Researcher: The target is a Streptomyces tail assembly chaperone: MAILDFKALLAEAEKAPALELKGLKGETIKLRRFENLPGADFKSVLKYIDIIQSEKVSEEGKIDAMDKCLVAAADKKDGLRDALDKLPMSARNQVFTAWMEEGEAGNS

The starting minibinder is: MEEELRRLLEELRRRRAARPSPVADRLIDEIESLLEEIRRSGGRLDEFQEGFIRFAIFRASFFLRR

Structure prediction before any mutation:
């Protein structure tokens, strides 16, 4: 009986709690919680956390994978990528840490 | 698959015992409850349940490294 509207489903998904970042141009970038990721991004994050946990991957490769997790979670991927490219490792790690903590604060 | 996740949880519990982390505690308890509920129901983990659990283990491990 009911008709599913993908635009309405996407709009409802965008209301889900997310970590909000202010991009370099002042735009709001949302980092979605893992449970709210689209399917392709869901799989990307799982791939990258495997890389982060691997003993065979260099520290540089792990940091790169952390950046890719963040980009996969972002609603505005190009804006986030540009910002991360300009930040030092400590700041990029701070963003990743905040993303890990946000999901816990809002959903336990 | 479930066996591998339980091994990862056992390692996580050992690391947690060495270092208190309320976030890790809650994540471990929630993961174990979910796995036990699935086991009792006779069900199997689907791709999304497994992925969710793997990410939760990663998060807990991340907090225990700090």
């Amino acid at each position: 009986m009911a008709i599913l509207d993908f635009k309405a489903l996407l709009a409802e998904a965008e209301k889900a709690p997310a970590l909000e970042l202010k991009g370099l141009k002042g735009e709001t970038i949302k980092l979605r919680r893992f449970e709210n990721l689209p399917g392709a991004d869901f799989k990307s994050v799982l791939k990258y956390i495997d890389i982060i946990q691997s003993e065979k991957v260099s520290e540089e490769g792990k940091i790169d994978a952390m950046d890719k997790c963040l980009v996969a979670a972002a609603d505005k991927k190009d804006g986030l990528r540009d910002a991360l490219d300009k930040l030092p490792m400590s700041a990029r790690n701070q963003v990743f840490t905040a993303w890990m903590e946000e999901g816990e604060a809002g959903n336990s | 698959m479930e066996e591998e996740l339980r091994r990862l949880l056992e390692e996580l519990r050992r690391r947690r015992a060495a270092r208190p982390s309320p976030v890790a505690d809650r994540l471990i308890d929630e993961i174990e409850s979910l796995l036990e509920e699935i086991r009792r129901s006779g069900g199997r983990l689907d791709e999304f349940q497994e992925g969710f659990i793997r990410f939760a283990i990663f998060r807990a491990s991340f907090f225990l490294r700090r």

What does the site look like?

Modeller: It is mostly helical, with a hydrophobic patch including target F34, F42, I49, F96 and M100 beside acidic E101, E102 and E104. The binder covers the patch with phenylalanines from its third helix. All structures and outcomes here come from computation, not from measurement. Each variant is compared with the template, the best design so far.

Researcher: Might the F58I variant be expected to bind more poorly?

Modeller: Yes, far poorer binding is expected. Binder F58, in helix 3, rests against target I49, I52, Q53, F96 and M100. The variant has no reliable pose, perhaps because isoleucine cannot span that surface.

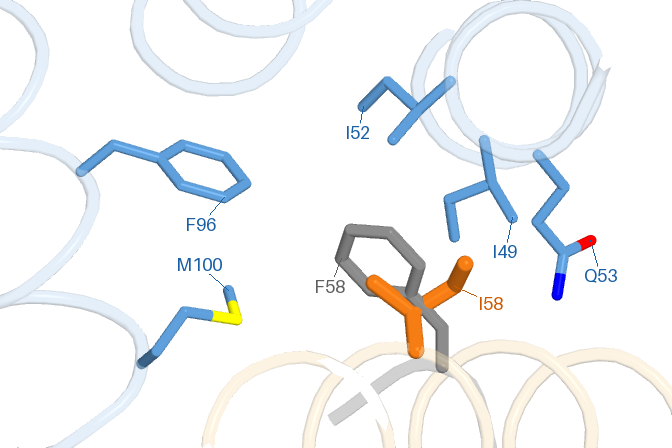
F58I, with the old side chain gray, the new one orange, and target I49, I52, Q53, F96 and M100 blue. Only one of the repeated predictions is pictured each time, with dashes for its possible hydrogen bonds; the text follows the consensus of the predictions, so the two can differ.

Researcher: Would V23K+G51F+F55V disrupt binding?

Modeller: Yes, predicted binding weakens, and the placement is uncertain. In the template, helix 2's V23 touches target E104, while in helix 3 G51 grazes the patch and F55 meets target F34, V45, I49, W99 and M100. Losing that ring may hurt, but the mutations cannot be separated.

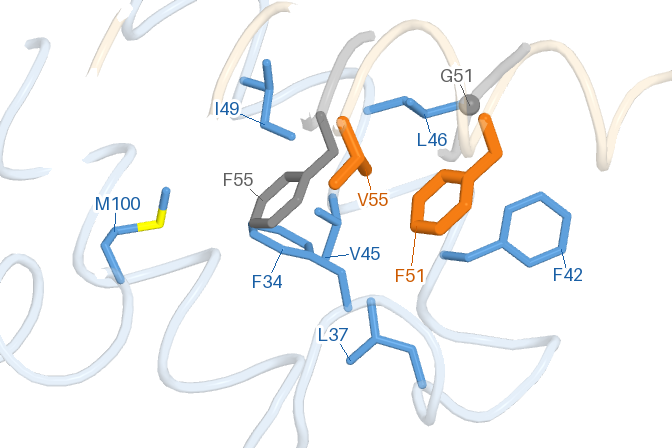
F55V and G51F, with target residues including F34, F42, L46 and M100.

Researcher: What is the net effect of F55Q alone?

Modeller: A net loss in predicted binding, again without a dependable pose. A polar amide is probably a poor substitute for a ring among hydrophobic target side chains.

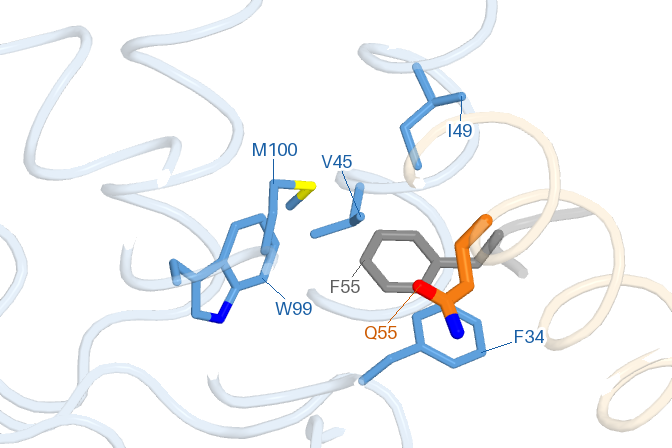
F55Q, with target F34, V45, I49, W99 and M100.

Researcher: Is binding impaired by F62Y?

Modeller: Not at all; it is predicted to be greatly enhanced. This helix 3 ring keeps target F96, T97 and M100, reaches M66, and hydrogen-bonds to T97. The hydroxyl seems to suit the patch's polar edge. Elsewhere, binder R54 gains a hydrogen bond to target L46's backbone, though binder R26 loses its salt bridge to target E104. This becomes the template.

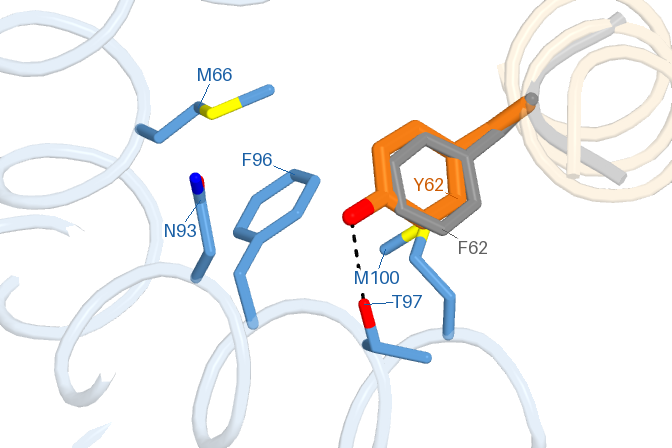
F62Y, with target M66, N93, F96, T97 and M100.

Researcher: What happens when the binder carries F48H+F52L?

Modeller: Predicted binding improves, and both helix 3 mutations are kept. H48 still lies against target F42, while L52 retains target F34 and E35 and adds F42. Binder Y62 also gains a hydrogen bond to target N93. Smaller side chains may settle better here, though neither can be credited alone.

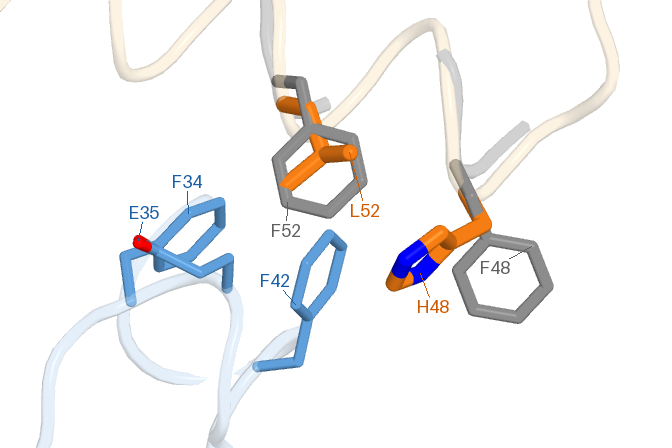
F52L and F48H, with target F34, E35 and F42.

Researcher: Might G51V+F55W+F58R bind more poorly?

Modeller: Yes, much poorer binding is expected, with no trustworthy pose. Binder positions 51 and 55 gain bulk facing the patch, and a charge replaces the ring that met target I49 and F96. Either crowding or a buried charge could be responsible.

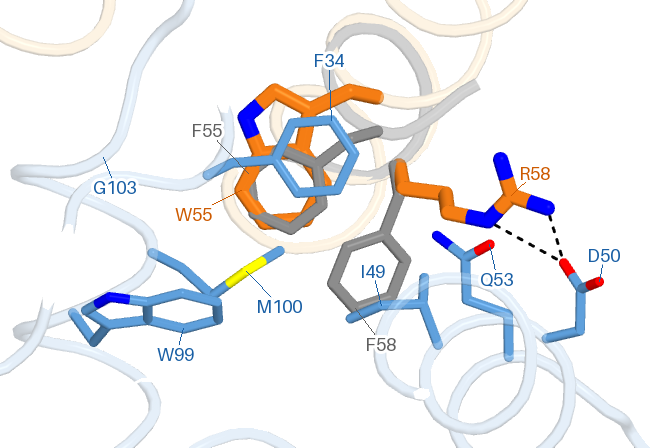
F55W and F58R, with target residues including F34, I49, D50 and W99.

Researcher: Would L52W+F55V+R59V disrupt binding?

Modeller: Yes, severe disruption is predicted, and no clear pose emerges. Binder position 52 grows beside target F34 and F42, F55 loses its ring, and valine replaces helix 3's R59, which hydrogen-bonded to target M100's backbone. Valine's side chain cannot make that bond, but each mutation's share is unknown.

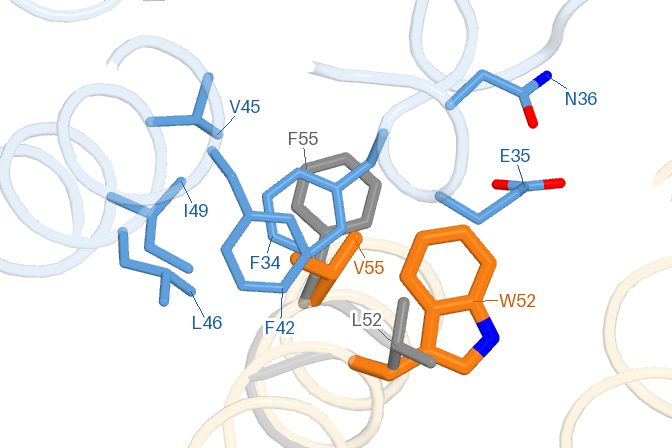
F55V and L52W laid onto the earlier design's pose, with target residues including F34, E35 and F42.

Researcher: What is the net effect of R54T+F55I+Y62A?

Modeller: A large net loss in modelled binding, with a shifted pose. In helix 3, T54 still touches target L46 but lacks arginine's backbone hydrogen bond and its salt bridge to target D50. I55 meets target F34, F42 and L46, leaving W99 and M100, and A62 makes no lasting contact. New salt bridges from binder R26 to target E102 and E104 apparently cannot compensate.

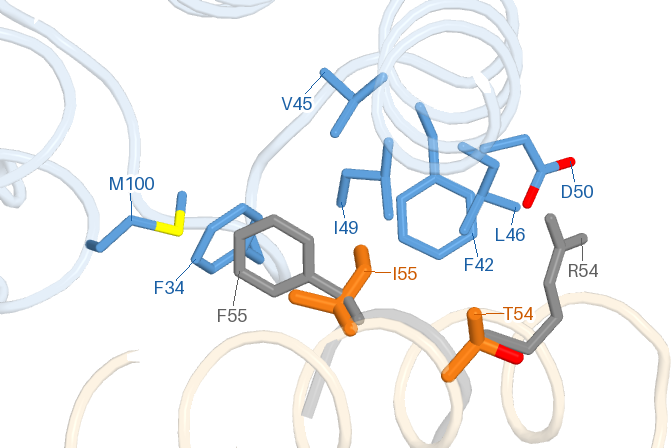
F55I and R54T, with target residues including F34, F42, L46 and D50.

Researcher: Is binding impaired by E47D+R54Y?

Modeller: No, it should be preserved, and the template stays. Helix 3's E47 only brushed target K43, and D47 has no stable partner. Y54 trades arginine's salt bridge and backbone bond for hydrogen bonds to target D50 and Q53, while lying against L46 and I49. That may be an even exchange.

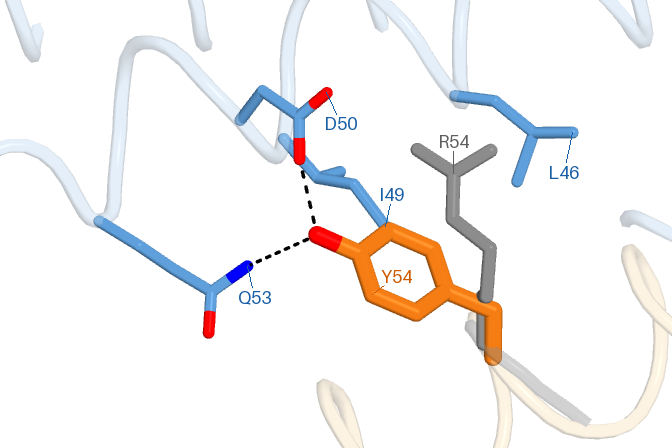
R54Y, with target L46, I49, D50 and Q53.

Researcher: What happens with P22R+Q49E+R66Q?

Modeller: Binding is expected to improve, so all three enter the template. R22, in helix 2, just reaches target E104, and helix 3's position 49 remains without a regular partner. In the terminal loop, Q66 gives up a salt bridge to target E101 and most of the contact with T97. These contacts do not explain the gain.

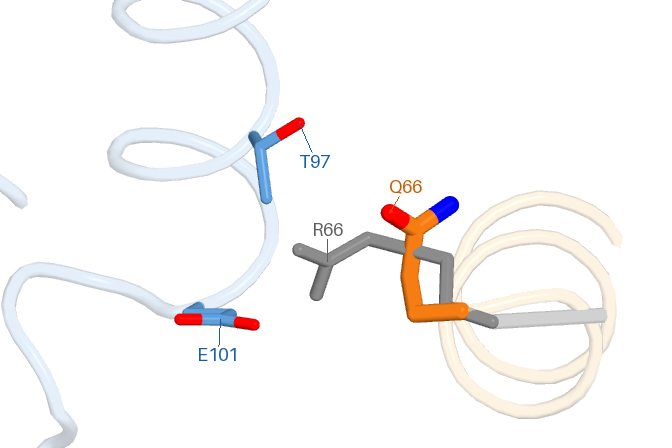
R66Q, with target T97 and E101.

Researcher: Might E3A be expected to bind more poorly?

Modeller: Yes, far poorer binding is expected. Neither residue at this helix 1 position holds a target contact, so the effect is presumably indirect. Binder R54 lets go of target L46 and binder V23 of target E101, while binder F63 gains packing. The cause is unclear.

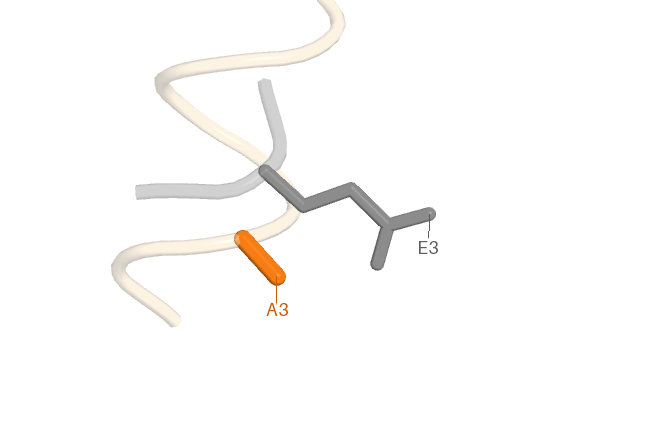
E3A, with the old binder laid onto the new pose and no target residue close enough to draw.

Researcher: Would V23T+F58W disrupt binding?

Modeller: Yes, predicted binding falls sharply. T23 still touches target E101, and W58 keeps phenylalanine's partners, but binder R54 loses its hydrogen bond to target L46. The larger ring might nudge the helix, though such similar contacts hardly explain the drop, and T23 may contribute.

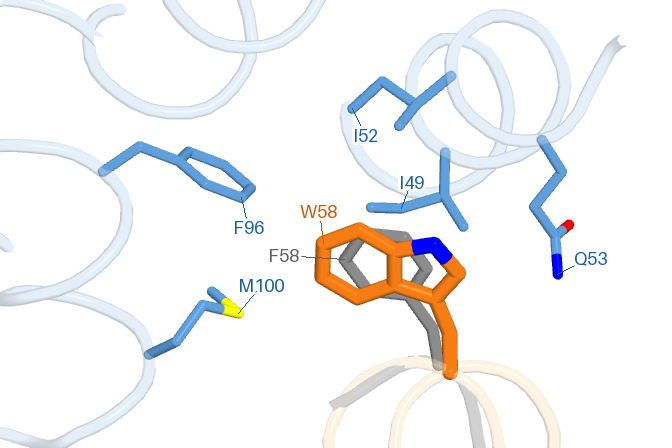
F58W, with target I49, I52, Q53, F96 and M100.

Researcher: What is the net effect of R16Q+R59K?

Modeller: A net loss in computed binding. Position 16, in helix 1, stays off the interface. K59 moves the salt bridge from target E102 to E104 and lacks the bond to M100's backbone, while binder R54 releases target L46. Arginine's broader hydrogen-bonding group may matter, although R59K is not isolated here.

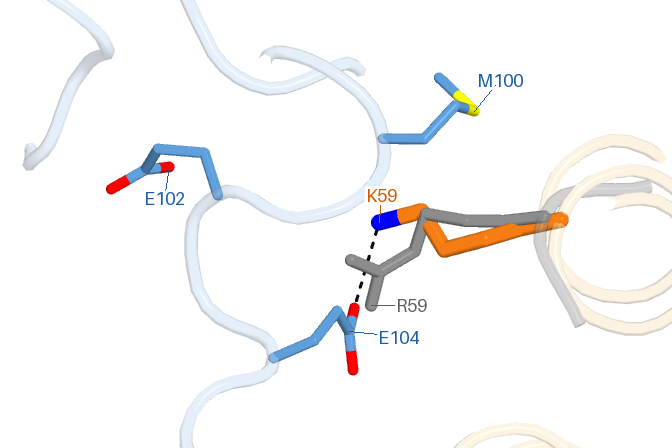
R59K, with target M100, E102 and E104.

Researcher: Is binding impaired by V23R?

Modeller: Yes, it is predicted to be badly impaired. Valine simply rests on target E101, whereas arginine forms salt bridges with both E101 and E104. The contacts leave the loss unexplained, and show that added charge pairs need not help.

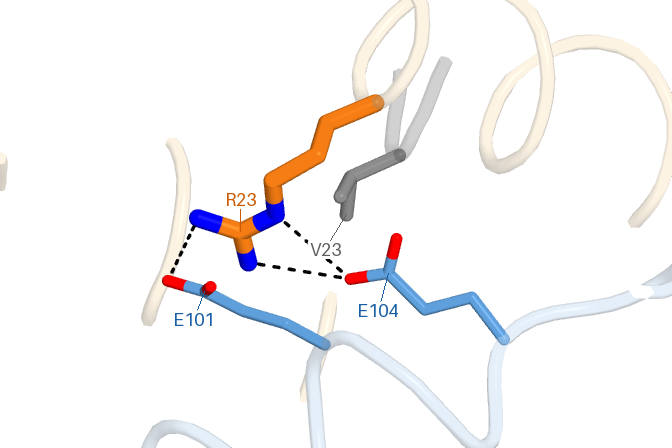
V23R, with target E101 and E104.

Researcher: What happens when the binder carries V23K+R54K?

Modeller: Modelled binding deteriorates. K23 adds a salt bridge to target E101, and K54 keeps the one to target D50 but loses the bond to L46's backbone. Binder F55 also loses target M100, binder R59 its backbone bond, and binder Y62 target F96, suggesting a less snug helix.

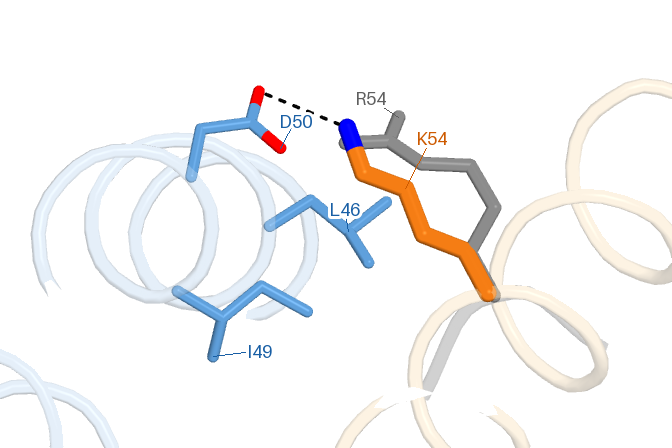
R54K, with target L46, I49 and D50.

Researcher: Might R54L+R59S+Y62H bind more poorly?

Modeller: Yes, much poorer binding is expected, without a credible pose. Both arginines that gripped the target's backbone and acidic side chains are gone, as is the tyrosine hydroxyl near target N93 and T97. Their combined loss plausibly removes the helix's polar anchors.

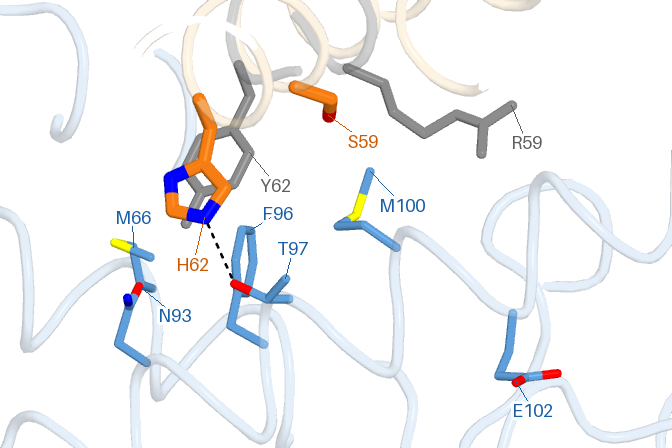
Y62H and R59S, with target residues including N93, T97, M100 and E102.

Researcher: Which design is best overall?

Modeller: The one carrying P22R+F48H+Q49E+F52L+F62Y+R66Q, predicted to bind far better than the start, with a confidently modelled interface: MEEELRRLLEELRRRRAARPSRVADRLIDEIESLLEEIRRSGGRLDEHEEGLIRFAIFRASYFLRQ

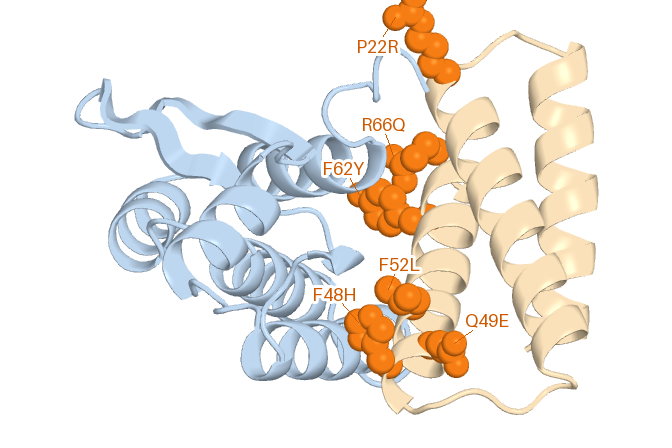
The final complex, with the target pale blue, the binder pale orange, and side chains that differ from the start as orange spheres.

Researcher: So what does this target want from a binder?

Modeller: The predictions favor a helix with phenylalanines at binder positions 55 and 58 on the hydrophobic patch, and tyrosine at 62 hydrogen-bonding to target N93 and T97. Histidine at 48 and leucine at 52 are favored as a pair near target F42. Arginines at 54 and 59 reach the target backbone at L46 and M100 and pair with target D50 and E102, although tyrosine at 54 looks comparable alongside E47D. The predictions argue against a polar residue at 55, a smaller one at 58, a positive charge replacing binder V23, and alanine replacing binder E3. Variants that otherwise resize the rings at 55 or 58, or replace binder R59, also fare worse, though always alongside other mutations.